Recognition of the DNA methyltransferase M.Sbo13I by a helical minibinder

The surface that the binder covered on M.Sbo13I, a DNA methyltransferase from Bacteroidales, combined a short helical region, neighbouring strands and several loops, with aromatic, aliphatic and charged side chains. The binder, 88 residues long, faced it mainly through its second, third and fourth helices. All structures and binding effects described here were computed, and however plausible, none was measured.

Target sequence: MDLGQSKITTSKVSTFDLSNKKFIIKSVSDDQTEILMNILRLYVHKDTFDCDLTFSKGVFYQHISMPKLKFDKYPLKKDVLPLEKVEDIKDASLHSIVIDLPFIVKDYKSAQTSMIAQRFNYFSSVKELYETNTSMISLAFRKLHKNGFLIMKTMDFVFGSSQHWVGNFVQNTANEIGFVLYDTFILVSRTKILTTKGEKQHFARKYHSYFFVFRKGKKHK

Starting binder: GAKEELKEILEELAKKHDGKVKDLAKFNLQILESGDLKLLKEFASFSKDALEMQIIQTQDEEELKAYQEGYKAMKKAYKLVKEIIKNQ

The two are predicted to dock like this:
Amino acid sequence: MDLGQSKITTSKVSTFDLSNKKFIIKSVSDDQTEILMNILRLYVHKDTFDCDLTFSKGVFYQHISMPKLKFDKYPLKKDVLPLEKVEDIKDASLHSIVIDLPFIVKDYKSAQTSMIAQRFNYFSSVKELYETNTSMISLAFRKLHKNGFLIMKTMDFVFGSSQHWVGNFVQNTANEIGFVLYDTFILVSRTKILTTKGEKQHFARKYHSYFFVFRKGKKHK
Amino acid sequence: GAKEELKEILEELAKKHDGKVKDLAKFNLQILESGDLKLLKEFASFSKDALEMQIIQTQDEEELKAYQEGYKAMKKAYKLVKEIIKNQ
């Protein structure tokens, strides 16, 4: 009998080791770590993702093992590489990639206010948001092995009388590039938004975000 | 007046907190001191809306408390900036 099997780090990650109980993986959760662990279990089949292209401070990895390859446009930690260094990675070599791009607060029209948003790590325009999402999905596709997975966190945004369906954009763009959507997990907020008295609300507040699980497939004719 | 009250709010916020809340408060203070009221209105509004997003997205209880306090303070600050501009 072979007892030496590979293990996900189970001493701190008890949600993977519920073998004594019935366990159903749900697509909706208020716990980001639970969603990430379930993606690892269902699709990646490892205890870590291979690469994170938007590592930032590593908030995703407080309770799961960090990827070995960590990139960010603006590295905040010693072992995080500038994003342009991803070109040193052989194309079609990664089995999983994580992307979680910054938020957008407003679509700024002047250069001065645009620089303010960027200074605090927010997209400064809807154009920048869509262009960056496209380029990052394309980058992930090029670096992924055939049948590799892109895990992409995003959300829809509302500001003023405008709604921006970034989730739909990401799905359509990923599909056009050559990804197949395998799953969607919904992260719901644990908190309530503080309301502003007397302000007009045009649309429902977005209290949820998406984790899309995209698989690199072969283009179909 | 409103300008003195605004300065007190931002100074207290920057003193009490760390991280994003502190940084936003300090940058609002810099703009207030420069006298650029149009930019101050825009950045106070940005700060309020950015902190609202952080409240929705954070998974950390200590961060949540800081963002909620920052949001409430920046809502009042934005209102005071509008008052200062109206009285110019």

Each variant was compared with the reference, the best design up to that point. All changes were in the binder.

The first variant combined E42T in helix 3 with L64A and K75H in helix 4, and its predicted interface was better than that of the starting design. Glu42 had only grazed the target's Thr113, whereas threonine packed against both Thr113 and Tyr108. Ala64 gave up leucine's contact with target Thr191, and position 75 stayed peripheral. The closer fit at 42 may have helped, although no change was tested alone. This variant became the reference.

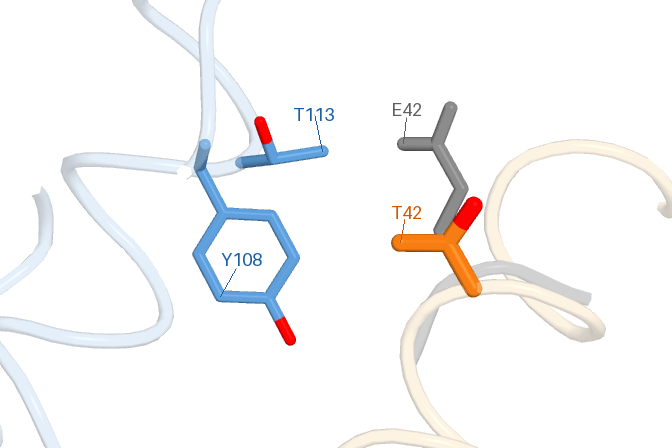
E42T beside target Tyr108 and Thr113, with the old side chain gray, the new one orange and target residues blue. Each close-up shows one of several predicted models, with close polar atoms joined by dashes; some don't hold up in repeat predictions, and the text doesn't count them.

With K48Y, E52F, Q54M and Q57F, all in helix 3, modelled binding was weaker than in the reference. Tyr48 reached target Thr196, but the other changes traded polar bonds for packing. Position 52 lost its salt bridge to the target's Arg205, 54 its hydrogen bond to Tyr122, and 57 its hydrogen bonds to Lys153 and Ser209. Added nonpolar contact apparently did not repay these losses.

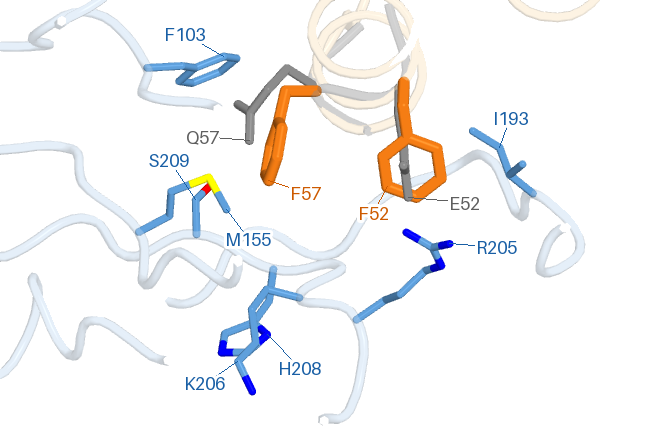
Q57F and E52F near target Phe103, Met155, Ile193 and Arg205.

According to the model, F27K, E52W, M53H and I56Y greatly diminished binding. Met53 had lain against the target's Phe103, Met155 and Phe157, and the more polar histidine kept only Phe103. Lys27, in helix 2, lost contact with target Arg119. Trp52 gave up the salt bridge, and Tyr56 left target Tyr207 for Thr191 and Ile193. Poorer filling of the hydrophobic patch around position 53 was one plausible cost.

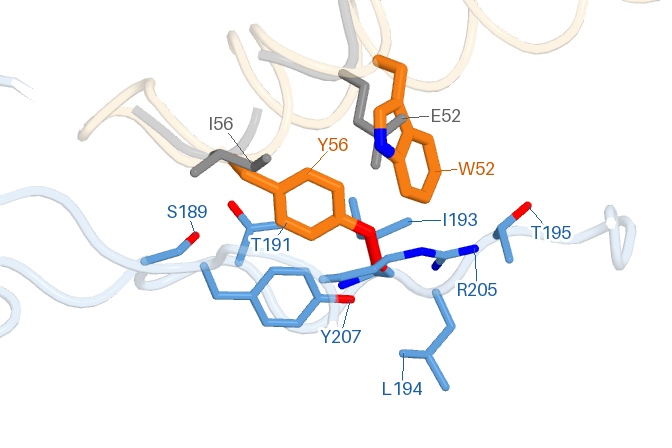
I56Y and E52W with target Ser189, Thr191, Ile193, Arg205 and Tyr207.

In simulations, the variant with L39K, E52R and Q59L was predicted to bind far less favorably than the reference. Lys39 lost leucine's packing on target Gln112 and Ile116, while Arg52 paired with target Glu199 in place of Arg205. In the loop after helix 3, Gln59 had hydrogen-bonded to the target backbone at Asp30 and Gln32. Leucine, whose side chain cannot form such bonds, rested on Leu187 and Ser189 instead.

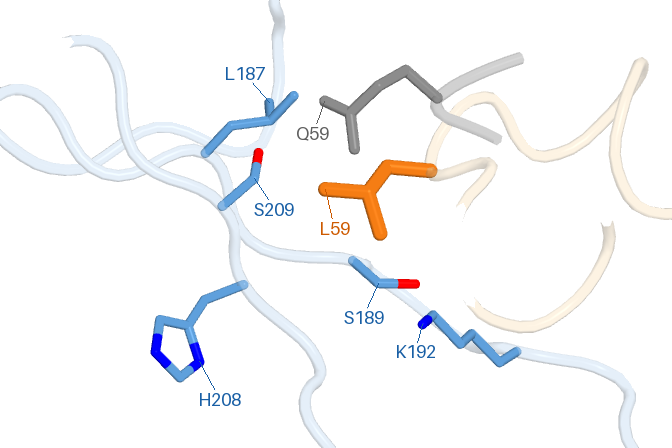
Q59L near target Leu187 and Ser189, with the old binder laid onto the new pose.

The interface predicted for L24D, F46L and Y71H was much worse than that of the reference. Phe46, in helix 3, had nestled among the target's Val105, Tyr108, Ala117, Phe120 and Tyr122. The smaller leucine kept only Tyr122 of these, shifting toward Lys106 and Ile116. Asp24 lost leucine's packing on target Phe120, and position 71 remained marginal. Both losses thinned the same hydrophobic cluster, which probably mattered.

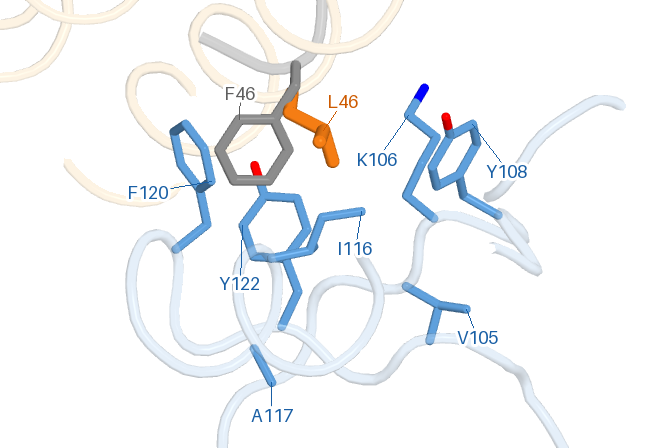
F46L among target Val105, Tyr108, Ile116, Phe120 and Tyr122.

In the variant carrying F27L, M53Q, I56M and H75K, computed binding was far weaker. Gln53 merely brushed the hydrophobic patch that methionine had occupied, and Leu27 no longer reached target Ile116. Met56 preserved the backbone hydrogen bond to target Ser189, and Lys75 made little contact. As with histidine, a polar side chain seemed ill suited to position 53.

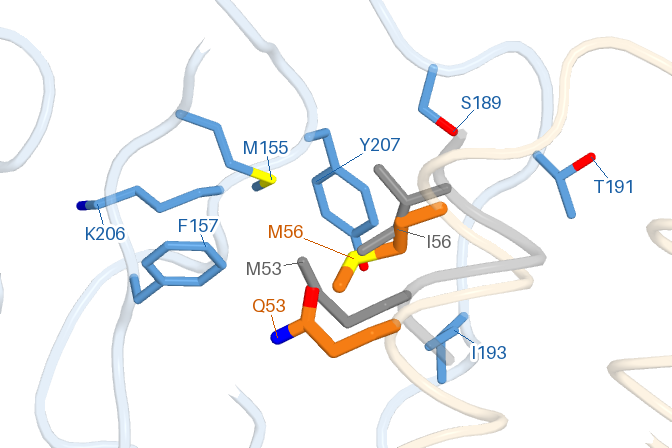
I56M and M53Q with target Met155, Phe157, Ile193 and Tyr207.

The model indicated that F27Y, Q54Y, A64L and A77G sharply reduced binding. Tyr27 lost target Ile116, and Tyr54 bonded to the backbone of target Phe120 instead of Tyr122, from which the binder's Ala50 also detached. Leu64 regained target Thr191. Gly77 had no steady contact, although glycine can destabilize a helix. Loosening around Tyr122 may have contributed.

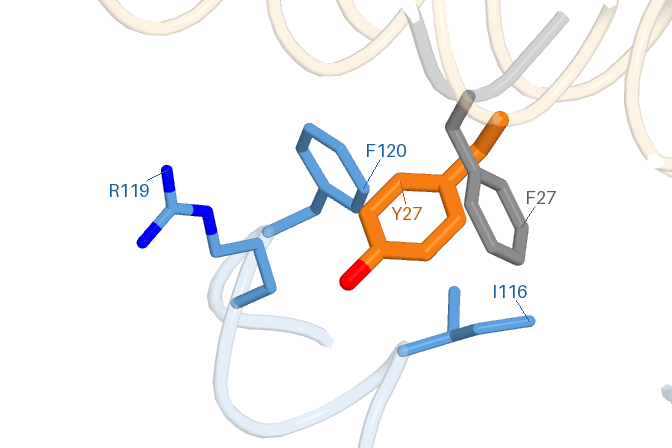
F27Y beside target Ile116, Arg119 and Phe120.

The simulated complex was much less favorable with K20R, F27K, Q57R and Y71L. Arg20 gained contacts with target Phe120 and Tyr122, and Leu71 hardly met the target. Lys27 replaced aromatic packing with a positive charge near the target's Arg119. Arg57 formed a salt bridge with target Asp100 but also lay close to Lys153. Repulsion at both sites was a likely burden.

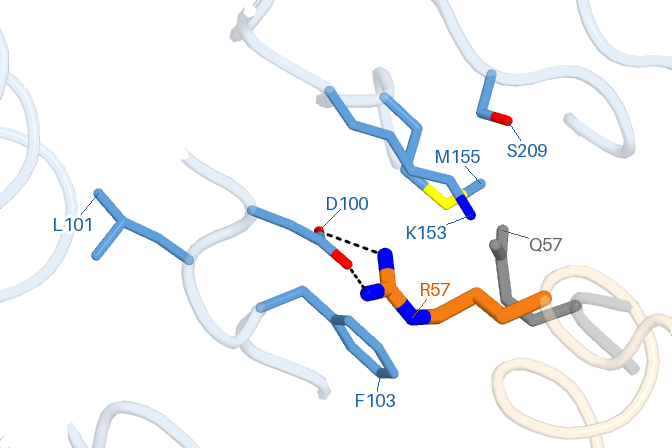
Q57R near target Asp100, Phe103 and Lys153.

For E52Q, Q54E, Q57E and Y71L, the predicted interface was better than that of the reference. Glu57 formed a salt bridge with target Lys153 and kept its packing on Phe103, despite the nearby negative charge of Asp100. Glu54 retained the hydrogen bond to target Tyr122. Gln52 exchanged the Arg205 salt bridge for packing on Ile193, and Leu71 settled against target Thr195. The contrast with Arg57 suggested that Lys153 was the more useful charge to complement, though the gain belonged to the whole set. All four changes were carried into the new reference.

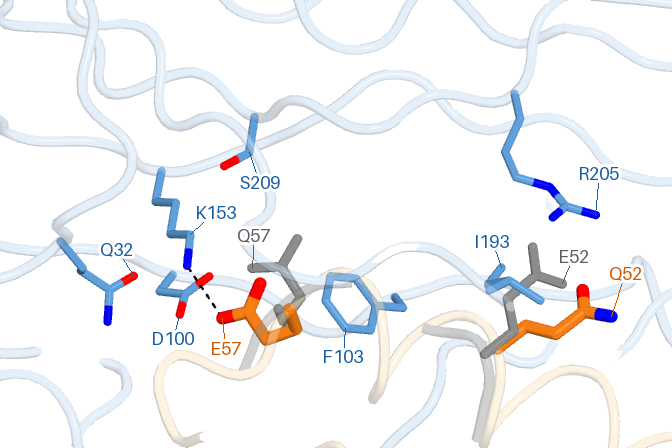
Q57E and E52Q with target Asp100, Lys153, Ile193 and Arg205.

With S45Q, Q52Y and E57Y, modelled binding was far weaker than in this reference. Position 45 made no lasting contact either way. Tyr52 hydrogen-bonded to target Arg205 and Tyr57 to Asp100, but the salt bridge to Lys153 disappeared. The new bonds apparently could not offset that loss or the bulk of two rings.

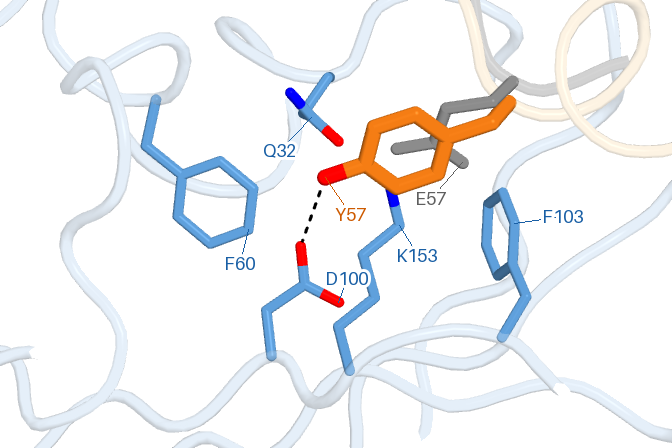
E57Y beside target Asp100, Phe103 and Lys153.

By the model's account, F27S, A50S, E54Y and H75K diminished binding. Ser50 and Tyr54 both hydrogen-bonded to target Tyr122, and Lys75 to target Thr195. Serine at 27, however, was too small to maintain phenylalanine's packing on the target's Arg119 and Phe120, the most evident loss.

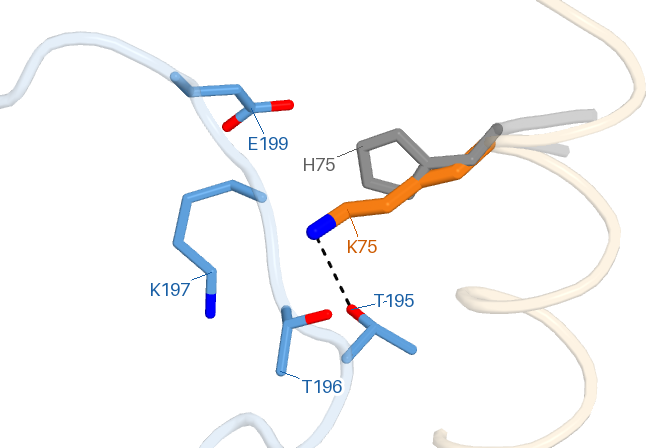
H75K near target Thr195, Thr196, Lys197 and Glu199.

The variant with F27M, F46M and H75R was predicted to bind less favorably than the reference. Met27 kept the same partners, but Met46 lost the target's Val105, Ile116 and Ala117. Arg75 traded packing on target Thr195 and Lys197 for a hydrogen bond to the Leu194 backbone. A flexible chain seemed to fill the site at 46 less completely than a ring.

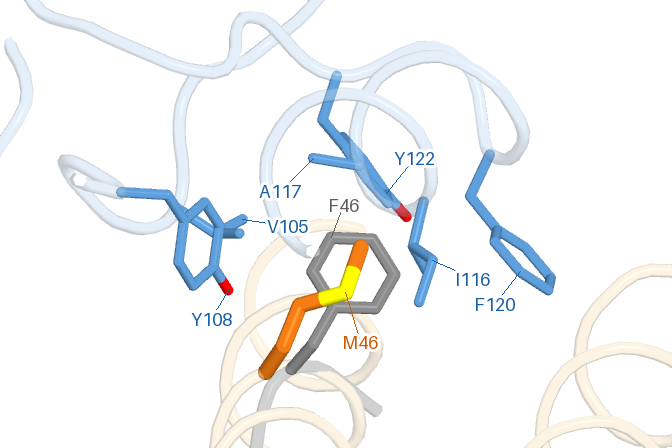
F46M among target Val105, Tyr108, Ile116, Phe120 and Tyr122.

The predicted interface for L39N, I55K and L71F was worse than that of the reference. Asn39 hydrogen-bonded to target Gln112 but lost Ile116. Lys55 left target Ile193 and bonded to Thr191 and the Lys192 backbone, while Phe71 moved from target Thr195 to its neighbours. Elsewhere, the binder's Asp49, Ala50 and Met53 each lost a contact. The extra hydrogen bonds may not have covered the cost of taking polar groups out of water.

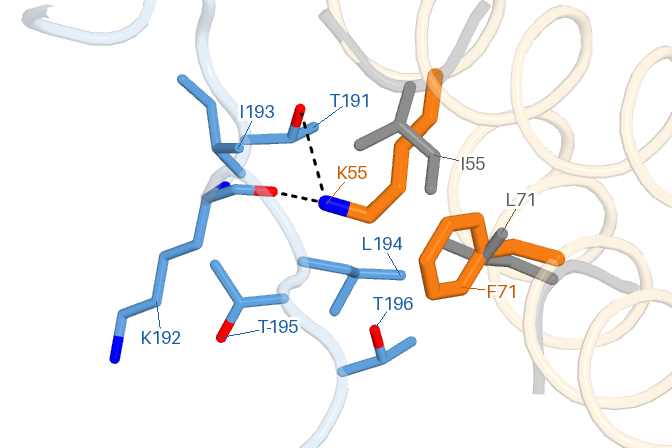
I55K and L71F along the target loop from Thr191 to Thr196.

In the variant with L39E, F46I, Q59D and Q68E, computed binding was far weaker. The model could not place this binder reliably, so its contacts offered no explanation. The changes added three negative charges, removed the ring at 46, and replaced the amides through which Gln59 and Gln68 had bonded to the target backbone.

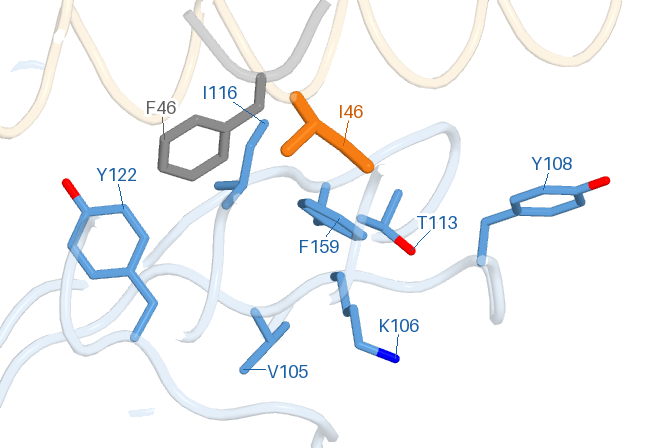
F46I with target Val105, Tyr108, Ile116 and Tyr122.

The model suggested that I55V, Q59M and Y78R greatly reduced binding. Val55 kept target Thr191 and Ile193, and position 78 in helix 4 had scarcely participated. Met59 packed on the target's Gln32, Leu187 and Arg190 but formed none of glutamine's hydrogen bonds, echoing leucine at this position.

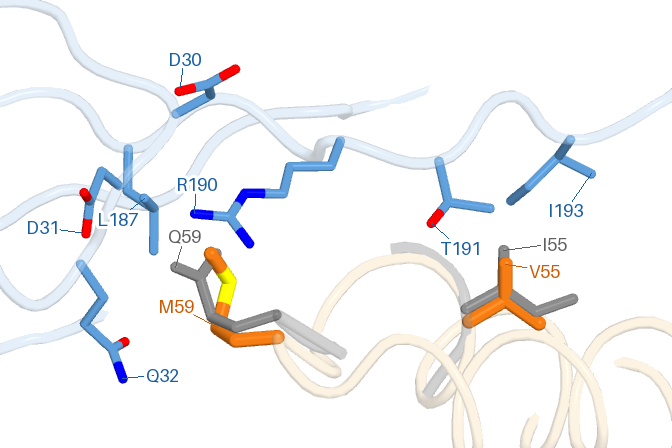
Q59M and I55V with target Asp30, Gln32, Arg190, Thr191 and Ile193.

With A50L, I55Y, E57L and Q59N, the simulated complex was far less favorable. Leu50 lost the backbone hydrogen bond to target Tyr122, Tyr55 shifted from target Thr191 and Ile193 to Leu194, and Leu57 gave up the Lys153 salt bridge. The shorter Asn59 still bonded to the target backbone but no longer reached Gln32. Any of these could have contributed.

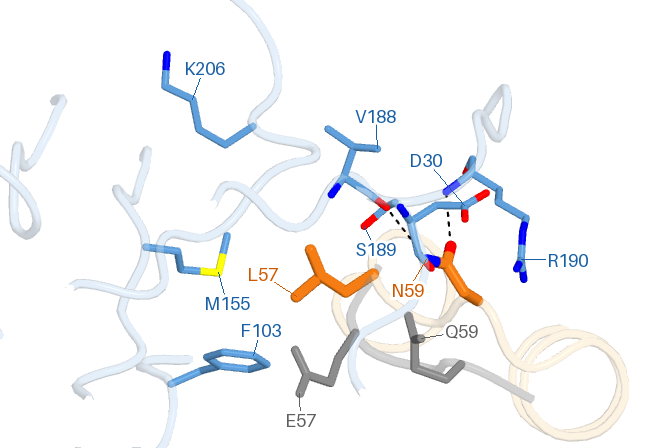
Q59N and E57L with target Asp30, Phe103, Met155 and Arg190.

The best design overall therefore carried E42T, E52Q, Q54E, Q57E, L64A, Y71L and K75H. It was predicted to bind far better than the starting design, and its interface was modelled with confidence.

Final binder: GAKEELKEILEELAKKHDGKVKDLAKFNLQILESGDLKLLKTFASFSKDALQMEIIETQDEEEAKAYQEGLKAMHKAYKLVKEIIKNQ

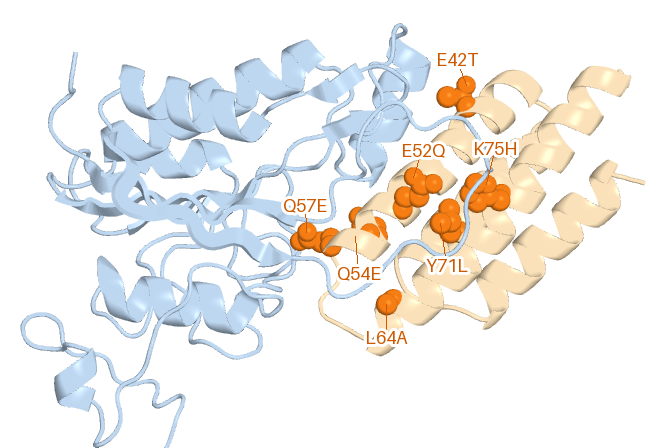
The final complex, with the target pale blue, the binder pale orange and side chains that differ from the start as orange spheres.

Because changes always came in groups, the preferences of single positions remained inferences. The predictions favored a hydrophobic centre, with binder Phe46 among the target's Val105, Tyr108, Phe120 and Tyr122, flanked by Leu24, Phe27, Leu39, Phe43 and a compact Thr42. They also favored Met53 on the target's Phe103, Met155 and Phe157, and isoleucines at 55 and 56 against Ile193. Around this packing, they favored a small Ala50 and a hydrogen-bonding Glu54 at target Tyr122, Glu57 opposite target Lys153, and glutamines at 59 and 68 to bond with the target backbone. They disfavored smaller side chains at 46, polar ones at 39 and 53, positive charge at 27 and 57, rings at 52 and 57, and nonpolar replacements at 59.